The target is a polymerase nucleotidyl transferase domain-containing protein from the Parcubacteria group, possibly just one domain of it. Its site combines a helical face, a short strand and nearby loops, with greasy side chains lying among charged ones. The binder is a 73-residue helical minibinder.

Target sequence: MIKYTKKFPKHVALSLKEREGLNYFAARLKGDLDNSLIEVKLYGSRARGDARPNSDIDVLVVLKKDSERKKMAVYDRSVETLRKYGVLLSEHIMNEKQYLYEKKLPSLFLQFVEREGISLL

Starting binder: NSEKKRELIEKLMEEMRELIIEVAEAATDDDAWDDLKEIKRLMKQAKEKGDVGGARRVLRQLLRLLAKAIADN

This is the structural model for those sequences.
């Protein structure tokens, strides 16, 4: 059974409302996409703990396939999270093939995401 | 050059995010929220393509949505 309430490490730069919004987003997206949802990961300055006020809340969403319908599902839940929690997410969507391919490269972005990121699944 | 284009796109994305918050604060109906879903799609598309013209069009759409949302209040 997947828990829908993620406890974040103490160092993350997130308010209570922001933590609740992220958990809501991940849980609703898992419900929509189930096995098509490979990963939801907080990254960037919020995950590192060095975020300035009003810094973006960066979230990586990895989909098995990133069809338009599935991407719209991500945007739907992102906007719903904004509506319900007042939390604006900055989502980045990758398909699984792209994600696995780019992990083989000396890509600084995915190295930081894997090192610093916090999975919400 | 492509670095200056990337920097301009990031600035436009930041401005769009600020406007999205303002639209969300002014929104009074489901149409505003449906429009924001499409805005997010178009933002990401413009960013992925490095499309400055597309990004500016999305910014103008957001300004119109904000004006409509304020007028509906």
């Amino acid at each position: 059974m997947i828990k829908y309430t993620k406890k974040f490490p103490k160092h993350v730069a997130l308010s209570l409302k922001e933590r609740e919004g992220l958990n809501y987003f991940a849980a609703r997206l898992k419900g929509d996409l189930d096995n098509s949802l490979i990963e939801v990961k907080l990254y960037g300055s919020r995950a590192r703990g060095d975020a300035r006020p009003n810094s973006d809340i960066d979230v990586l969403v990895v989909l098995k396939k990133d069809s338009e319908r599935k991407k719209m599902a991500v945007y739907d839940r992102s906007v719903e999270t904004l509506r319900k929690y007042g939390v604006l997410l900055s989502e980045h969507i990758m398909n699984e093939k792209q994600y696995l391919y780019e992990k083989k490269l000396p890509s600084l972005f995915l190295q930081f995401v894997e090192r610093e990121g916090i999975s919400l699944l | 050059n492509s670095e200056k284009k990337r920097e301009l796109i990031e600035k436009l994305m930041e401005e769009m995010r600020e406007l999205i918050i303002e639209v969300a604060e002014a929104a009074t109906d489901d149409d505003a929220w449906d429009d924001l879903k499409e805005i997010k799609r178009l933002m990401k598309q413009a960013k992925e393509k490095g499309d400055v013209g597309g990004a500016r069009r999305v910014l103008r759409q957001l300004l119109r949505l904000l004006a409509k949302a304020i007028a509906d209040n």

Nothing here is measured in a lab: every structure is computed, and every outcome is a prediction from the modelled interface.

At the start, the binder's first helix meets the target's D56, L82 and L88. Its second lies along target residues M72 to R83 and reaches L89 and E91. Below, mutated residues belong to the binder, and their contact partners to the target.

## Round 1: Positions 38 and 42

The mutations are E38→I + L42→D, on the second helix, where neither old residue holds a steady target contact. Once they are introduced, the predicted interaction strengthens, and this becomes the running best.

I38 grazes M72, while D42 stays out of contact. A greasy side chain may suit the methionine better than glutamate does, but so light a touch explains little, and either mutation could be responsible.

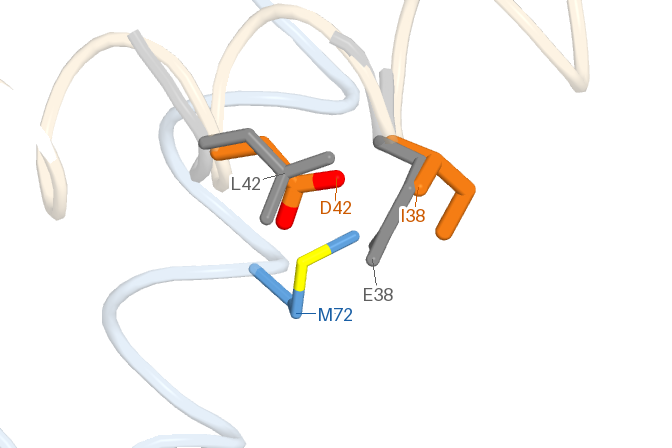
E38→I + L42→D near target M72, with old side chains in gray, new ones in orange and target residues in blue. Each close-up shows one of several predicted models, with close polar atoms joined by dashes; the description keeps to bonds found in a majority of the models.

## Round 2: Position 24

A24→G removes a methyl group on the first helix that rests against L82. What this does, basically, is reduce predicted binding, so alanine stays.

G24 has no steady contact, and the binder's K37 shifts from V79 to M72. The methyl probably fills a small hydrophobic space, and glycine's flexibility may also loosen the helix.

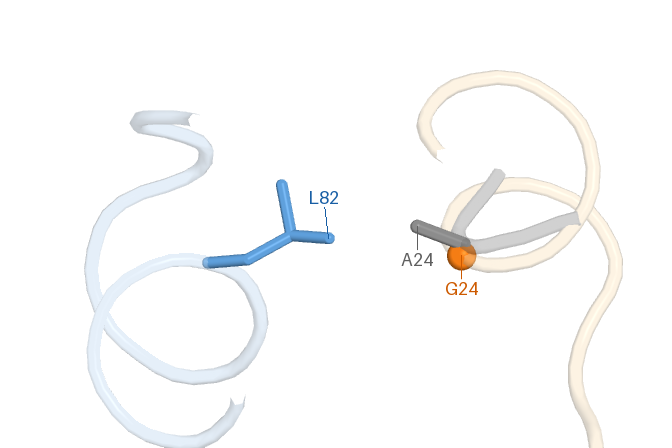
A24→G beside target L82.

## Round 3: Positions 33, 40, 41 and 44

W33→Y + K40→D + R41→Y + K44→R reworks the second helix. W33 covers V79, L82 and R83. K40 lies against Y75, hydrogen-bonds to S78 and the L89 backbone, and forms a salt bridge with E91. R41 rests on M72 and Y75, while K44 meets Y75 and hydrogen-bonds to H92. The variant is predicted to stick far worse than the running best and is dropped.

The binder docks differently. Y33 keeps L82 and R83, D40 meets L88, Y41 has no steady partner, and R44 only brushes S90. Placing an acid where lysine paired with E91 is a plausible cause, though it is not tested alone.

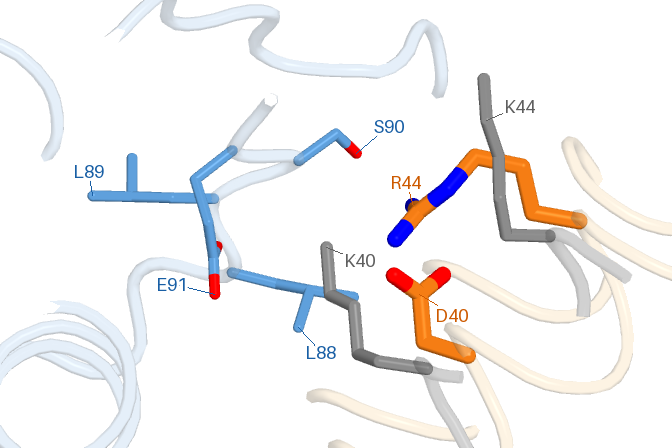
K40→D and K44→R with target L88, L89, S90 and E91, the old binder overlaid on the new pose.

## Round 4: Positions 36 and 38

In L36→G + I38→Y, the leucine sits against V79 and the isoleucine grazes M72. Once both are introduced, the modelled interaction weakens, and neither is kept.

Y38 makes fuller contact with M72, but G36 hardly reaches V79. The binder's K37 also leaves V79, and its K40 loses the S78 hydrogen bond. Uncovering V79 and putting glycine in a helix may cost more than the tyrosine returns.

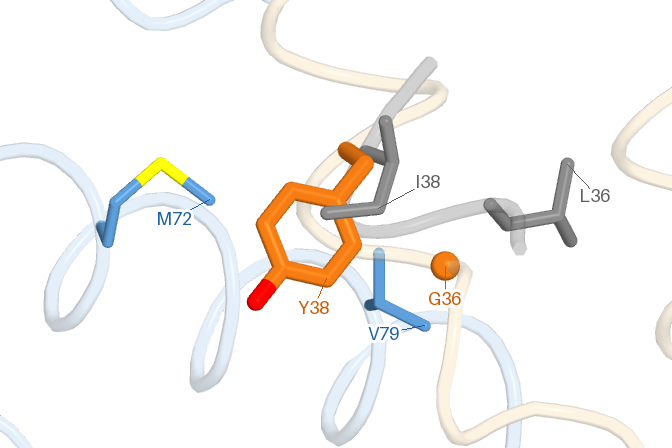
L36→G + I38→Y with target M72 and V79.

## Round 5: Positions 24 and 37

A24→E + K37→Q replaces the alanine against L82 and the lysine lying across D76 and V79. What the pair does, basically, is cut predicted binding sharply, and it is discarded.

No reliable docking emerges, so there are no new contacts to read. Glutamate may be too large and charged for the space by L82, while glutamine gives up a positive charge beside acidic D76.

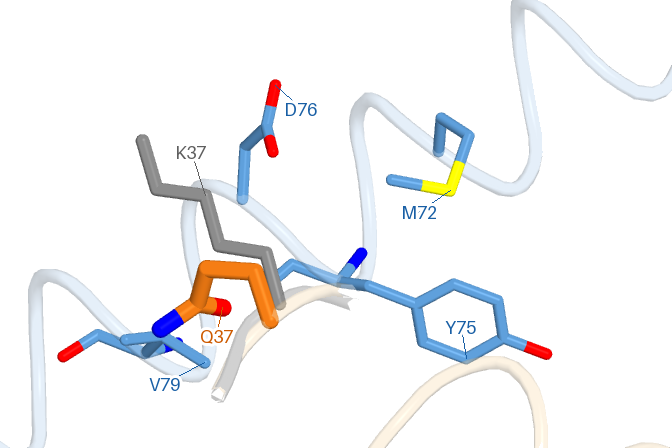
K37→Q with target M72, Y75, D76 and V79, the variant overlaid on the earlier pose.

## Round 6: Position 17

R17→K changes a first-helix arginine that touches D56 and L88 and forms a salt bridge with D56. This binder is predicted to stick about as well as the running best, which stays unchanged.

K17 keeps the salt bridge, though it and the binder's I20 lose contact with L88, and the binder's E14 now sits near the like-charged D56. Either positive side chain appears adequate here.

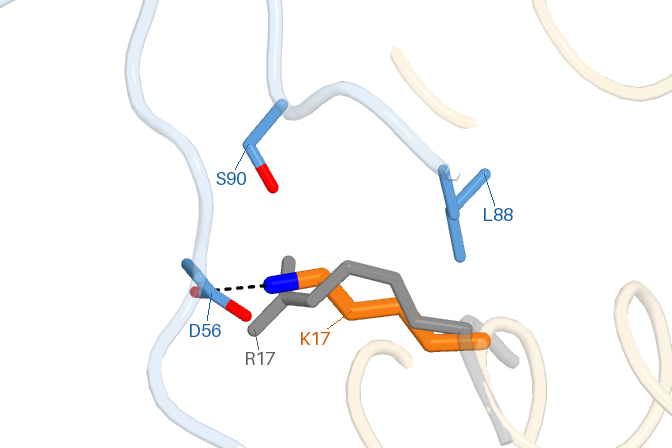
R17→K with target D56, L88 and S90.

## Round 7: Positions 13, 17, 33 and 73

Next comes M13→I + R17→K + W33→F + N73→Q. M13 and the terminal N73 have no steady contacts, R17 meets D56 and L88, and W33 spans V79, L82 and R83. Once these are introduced, the predicted interaction strengthens, and all four carry forward.

K17 pairs with D56 and touches L88, F33 keeps V79 and R83, and I13 and Q73 stay clear of the target. Since R17→K made little difference alone, the gain probably involves the others. The smaller ring may fit more comfortably, but the contacts do not settle it.

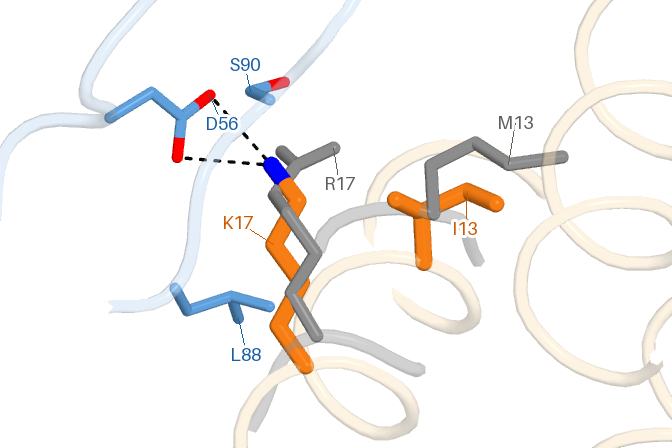
R17→K and M13→I with target D56, L88 and S90.

## Round 8: Positions 36 and 38

L36→H + I38→Q puts polar side chains where leucine meets V79 and isoleucine skims M72. What this does, basically, is greatly reduce expected binding, so both are rejected.

The binder has no dependable placement. As in round 4, the leucine's hydrophobic cover for V79 is removed, a likely cause, although position 38 changes both times too.

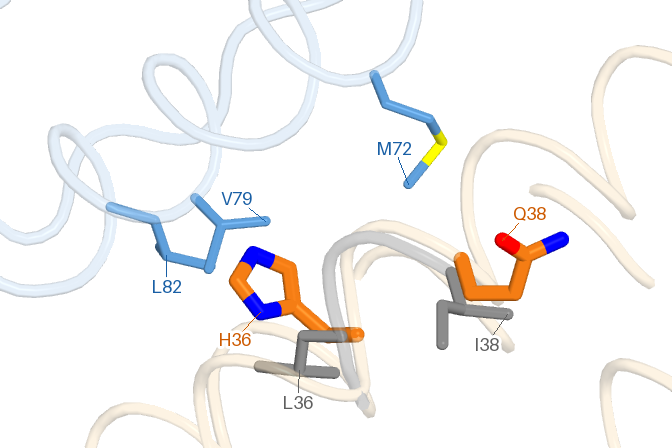
L36→H + I38→Q with target M72, V79 and L82, the variant overlaid on the earlier pose.

## Round 9: Positions 17, 21, 30 and 44

K17→L + I21→E + D30→S + K44→E involves both helices. K17 pairs with D56 and, like I21, touches L88. D30 forms a salt bridge with R83, and K44 meets Y75 and hydrogen-bonds to the E91 backbone. The variant is predicted to stick far worse than the running best and is set aside.

Its position on the target is uncertain. The mutations remove charge partners for D56 and R83 and would place acids beside greasy L88 and acidic E91, any of which could contribute.

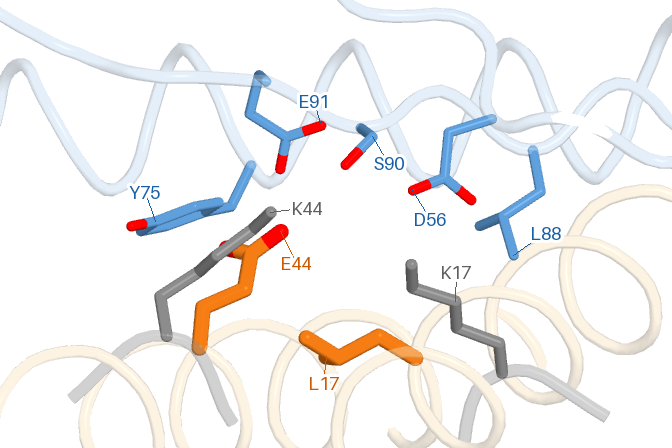
K44→E and K17→L with target D56, Y75, L88, S90 and E91, the variant overlaid on the earlier pose.

## Round 10: Position 44

K44→A trims the lysine that lies against Y75 and bonds to the E91 backbone. Once it is introduced, the computed interaction strengthens, giving a new running best.

A44 only brushes Y75, so added contact cannot explain the gain. Alanine favors helices and may relieve crowding, and the lysine's hydrogen bond appears dispensable.

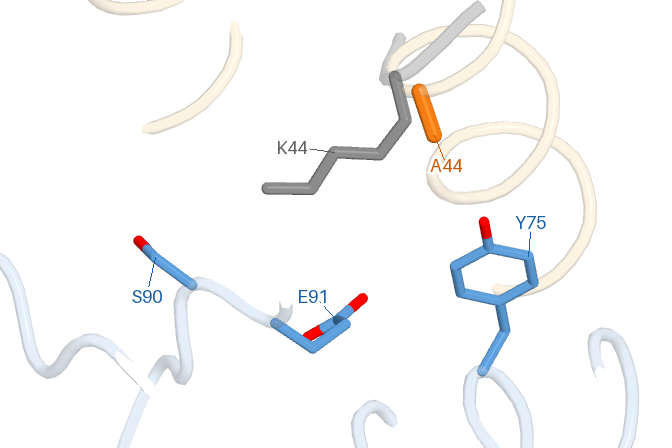
K44→A with target Y75, S90 and E91.

## Round 11: Position 33

F33→I replaces the ring resting on V79 and R83. What it does, basically, is lower predicted binding, so phenylalanine remains.

I33 touches R83 but misses V79. The backbone at binder positions 24 and 27 gains hydrogen bonds to R83, but the binder's D30 loses its salt bridge there, and its K40 loses the S78 bond. A broad, flat ring probably spans this patch better than a short, branched chain.

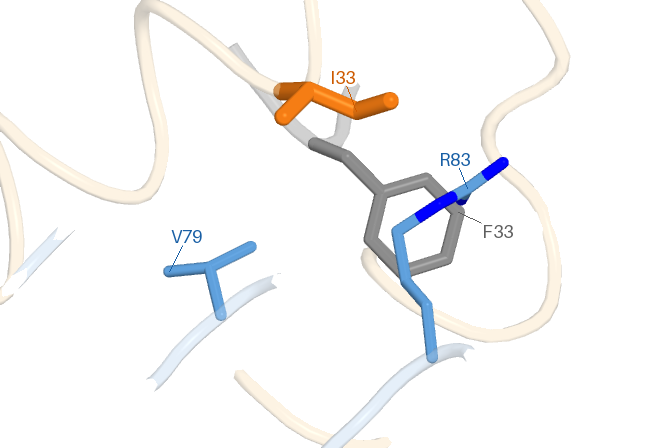
F33→I with target V79 and R83.

## Round 12: Position 29

D29→E lengthens a loop residue that only skims R83. The variant is predicted to stick about as well as the running best, and D29 is retained.

E29 skims R83 just as lightly. Keeping the same charge at the rim of the interface probably leaves little to change.

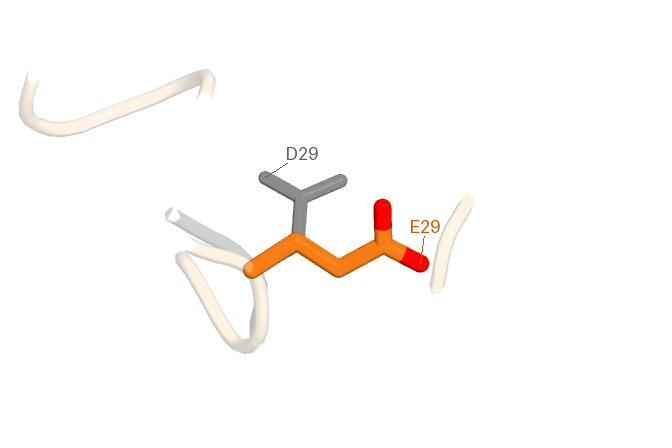
D29→E, with no target residue close enough to be drawn.

## Round 13: Position 40

K40→I replaces the lysine that runs along Y75, S78 and V79, hydrogen-bonds to S78 and the L89 backbone, and pairs with E91. Once it is introduced, the predicted interaction weakens, and lysine stays.

I40 keeps only Y75. The binder's K17 gains a hydrogen bond to S90 and its I20 returns to L88, apparently without making up the loss. Isoleucine seems to give up the polar bonds while also filling too little of this space.

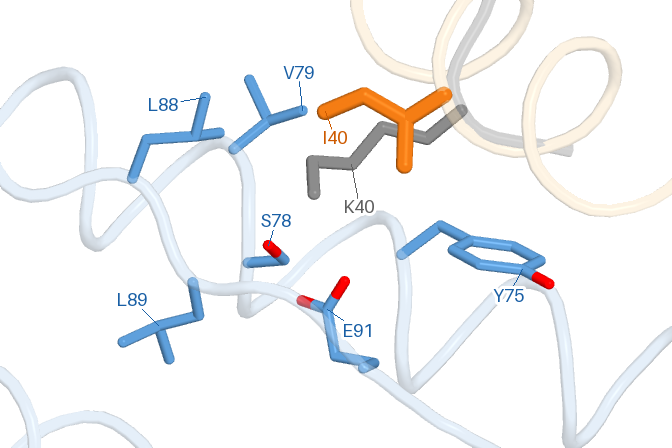
K40→I with target Y75, S78, V79, L88, L89 and E91.

## Round 14: Positions 24 and 44

A24→H + A44→L enlarges the alanine against L82 and the one brushing Y75. What this does, basically, is reduce modelled binding by a wide margin, so both alanines stay.

H24 reaches L82 and R83, and L44 reaches Y75 and E91, but the binder's K40 no longer nestles against Y75 and E91. The added bulk may wedge the surfaces apart, though which position is responsible is unclear.

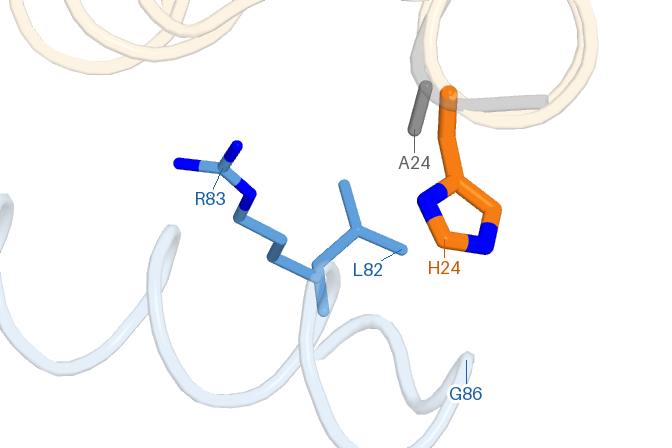
A24→H with target L82, R83 and G86.

## Round 15: Positions 17 and 40

K17→Y + K40→M replaces the lysines paired with D56 and E91, which also touch L88 and the Y75–V79 stretch, respectively. This binder is predicted to stick worse than the running best and is not kept.

Y17 lies against D56, L88 and S90 and hydrogen-bonds to S90. M40 touches Y75 and L88 but misses S78 and V79. The new packing probably fails to repay the lost salt bridges and the lysine's hydrogen bonds.

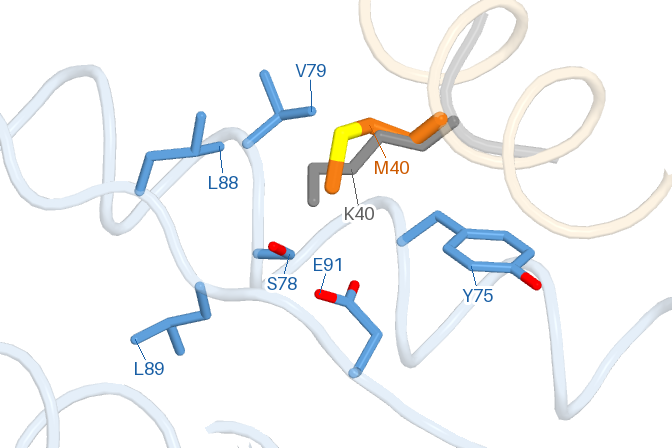
K40→M with target Y75, S78, V79, L88, L89 and E91.

## Round 16: Positions 14 and 40

E14→L + K40→F changes the glutamate near like-charged D56 and the lysine that reaches from Y75, S78 and V79 to L89 and E91. Once both are introduced, the predicted interaction persists essentially unaltered, and the running best stands.

L14 has no steady contact. F40 loses the polar bonds but covers Y75, S78, V79 and L88, more than isoleucine or methionine does. That broad packing may substitute for lysine, or relief of the repulsion with D56 may offset a loss.

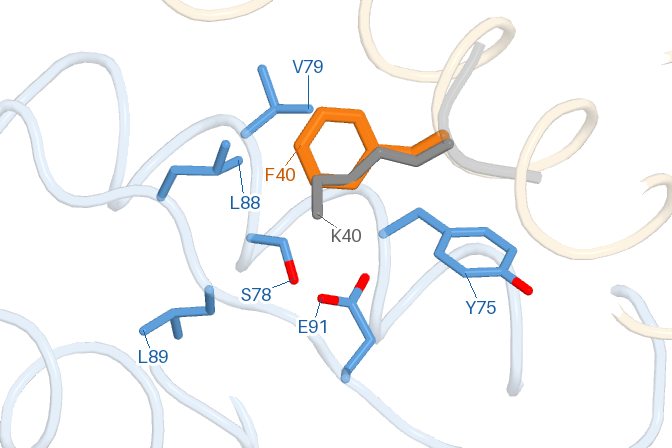
K40→F with target Y75, S78, V79, L88, L89 and E91.

## What the target wants

The best design comes from round 10 and carries M13→I + R17→K + W33→F + E38→I + L42→D + K44→A + N73→Q. It is predicted to bind far better than the starting binder, with a confidently modelled interface.

Final binder: NSEKKRELIEKLIEEMKELIIEVAEAATDDDAFDDLKIIKRDMAQAKEKGDVGGARRVLRQLLRLLAKAIADQ

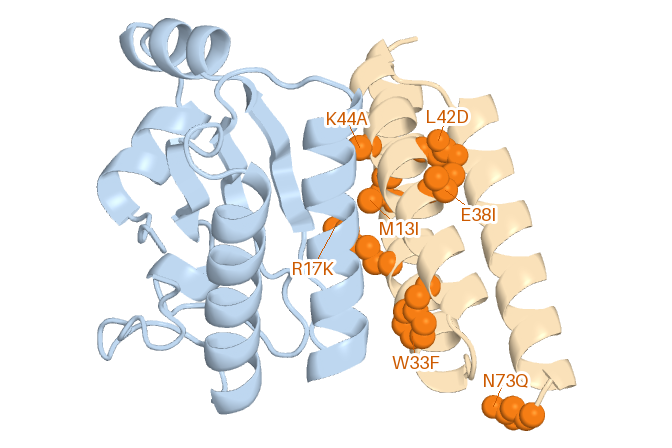
The final complex, with the target in pale blue, the binder in pale orange and side chains that differ from the start as orange spheres.

The predictions favor hydrophobic cover for the target's V79, L82 and L88, supplied by an aromatic ring at binder position 33, leucine at 36, alanine at 24 and isoleucine at 21. At position 40 they favor lysine, which both packs and makes polar bonds. Phenylalanine there holds level, but is tested only alongside E14→L.

Around this core, the favored design matches charges, with lysine or arginine at 17 for D56, lysine at 37 for D76 and aspartate at 30 for R83. Its R41 rests on M72 and Y75. Alanine is preferred to lysine at 44, while 29 accepts either acid.

Single mutations argue against glycine at 24 and isoleucine at 33 or 40. Combined mutations suggest, less firmly, avoiding bulk at 24 and 44, glycine or polar residues at 36, and new acids facing L82, L88 or E91.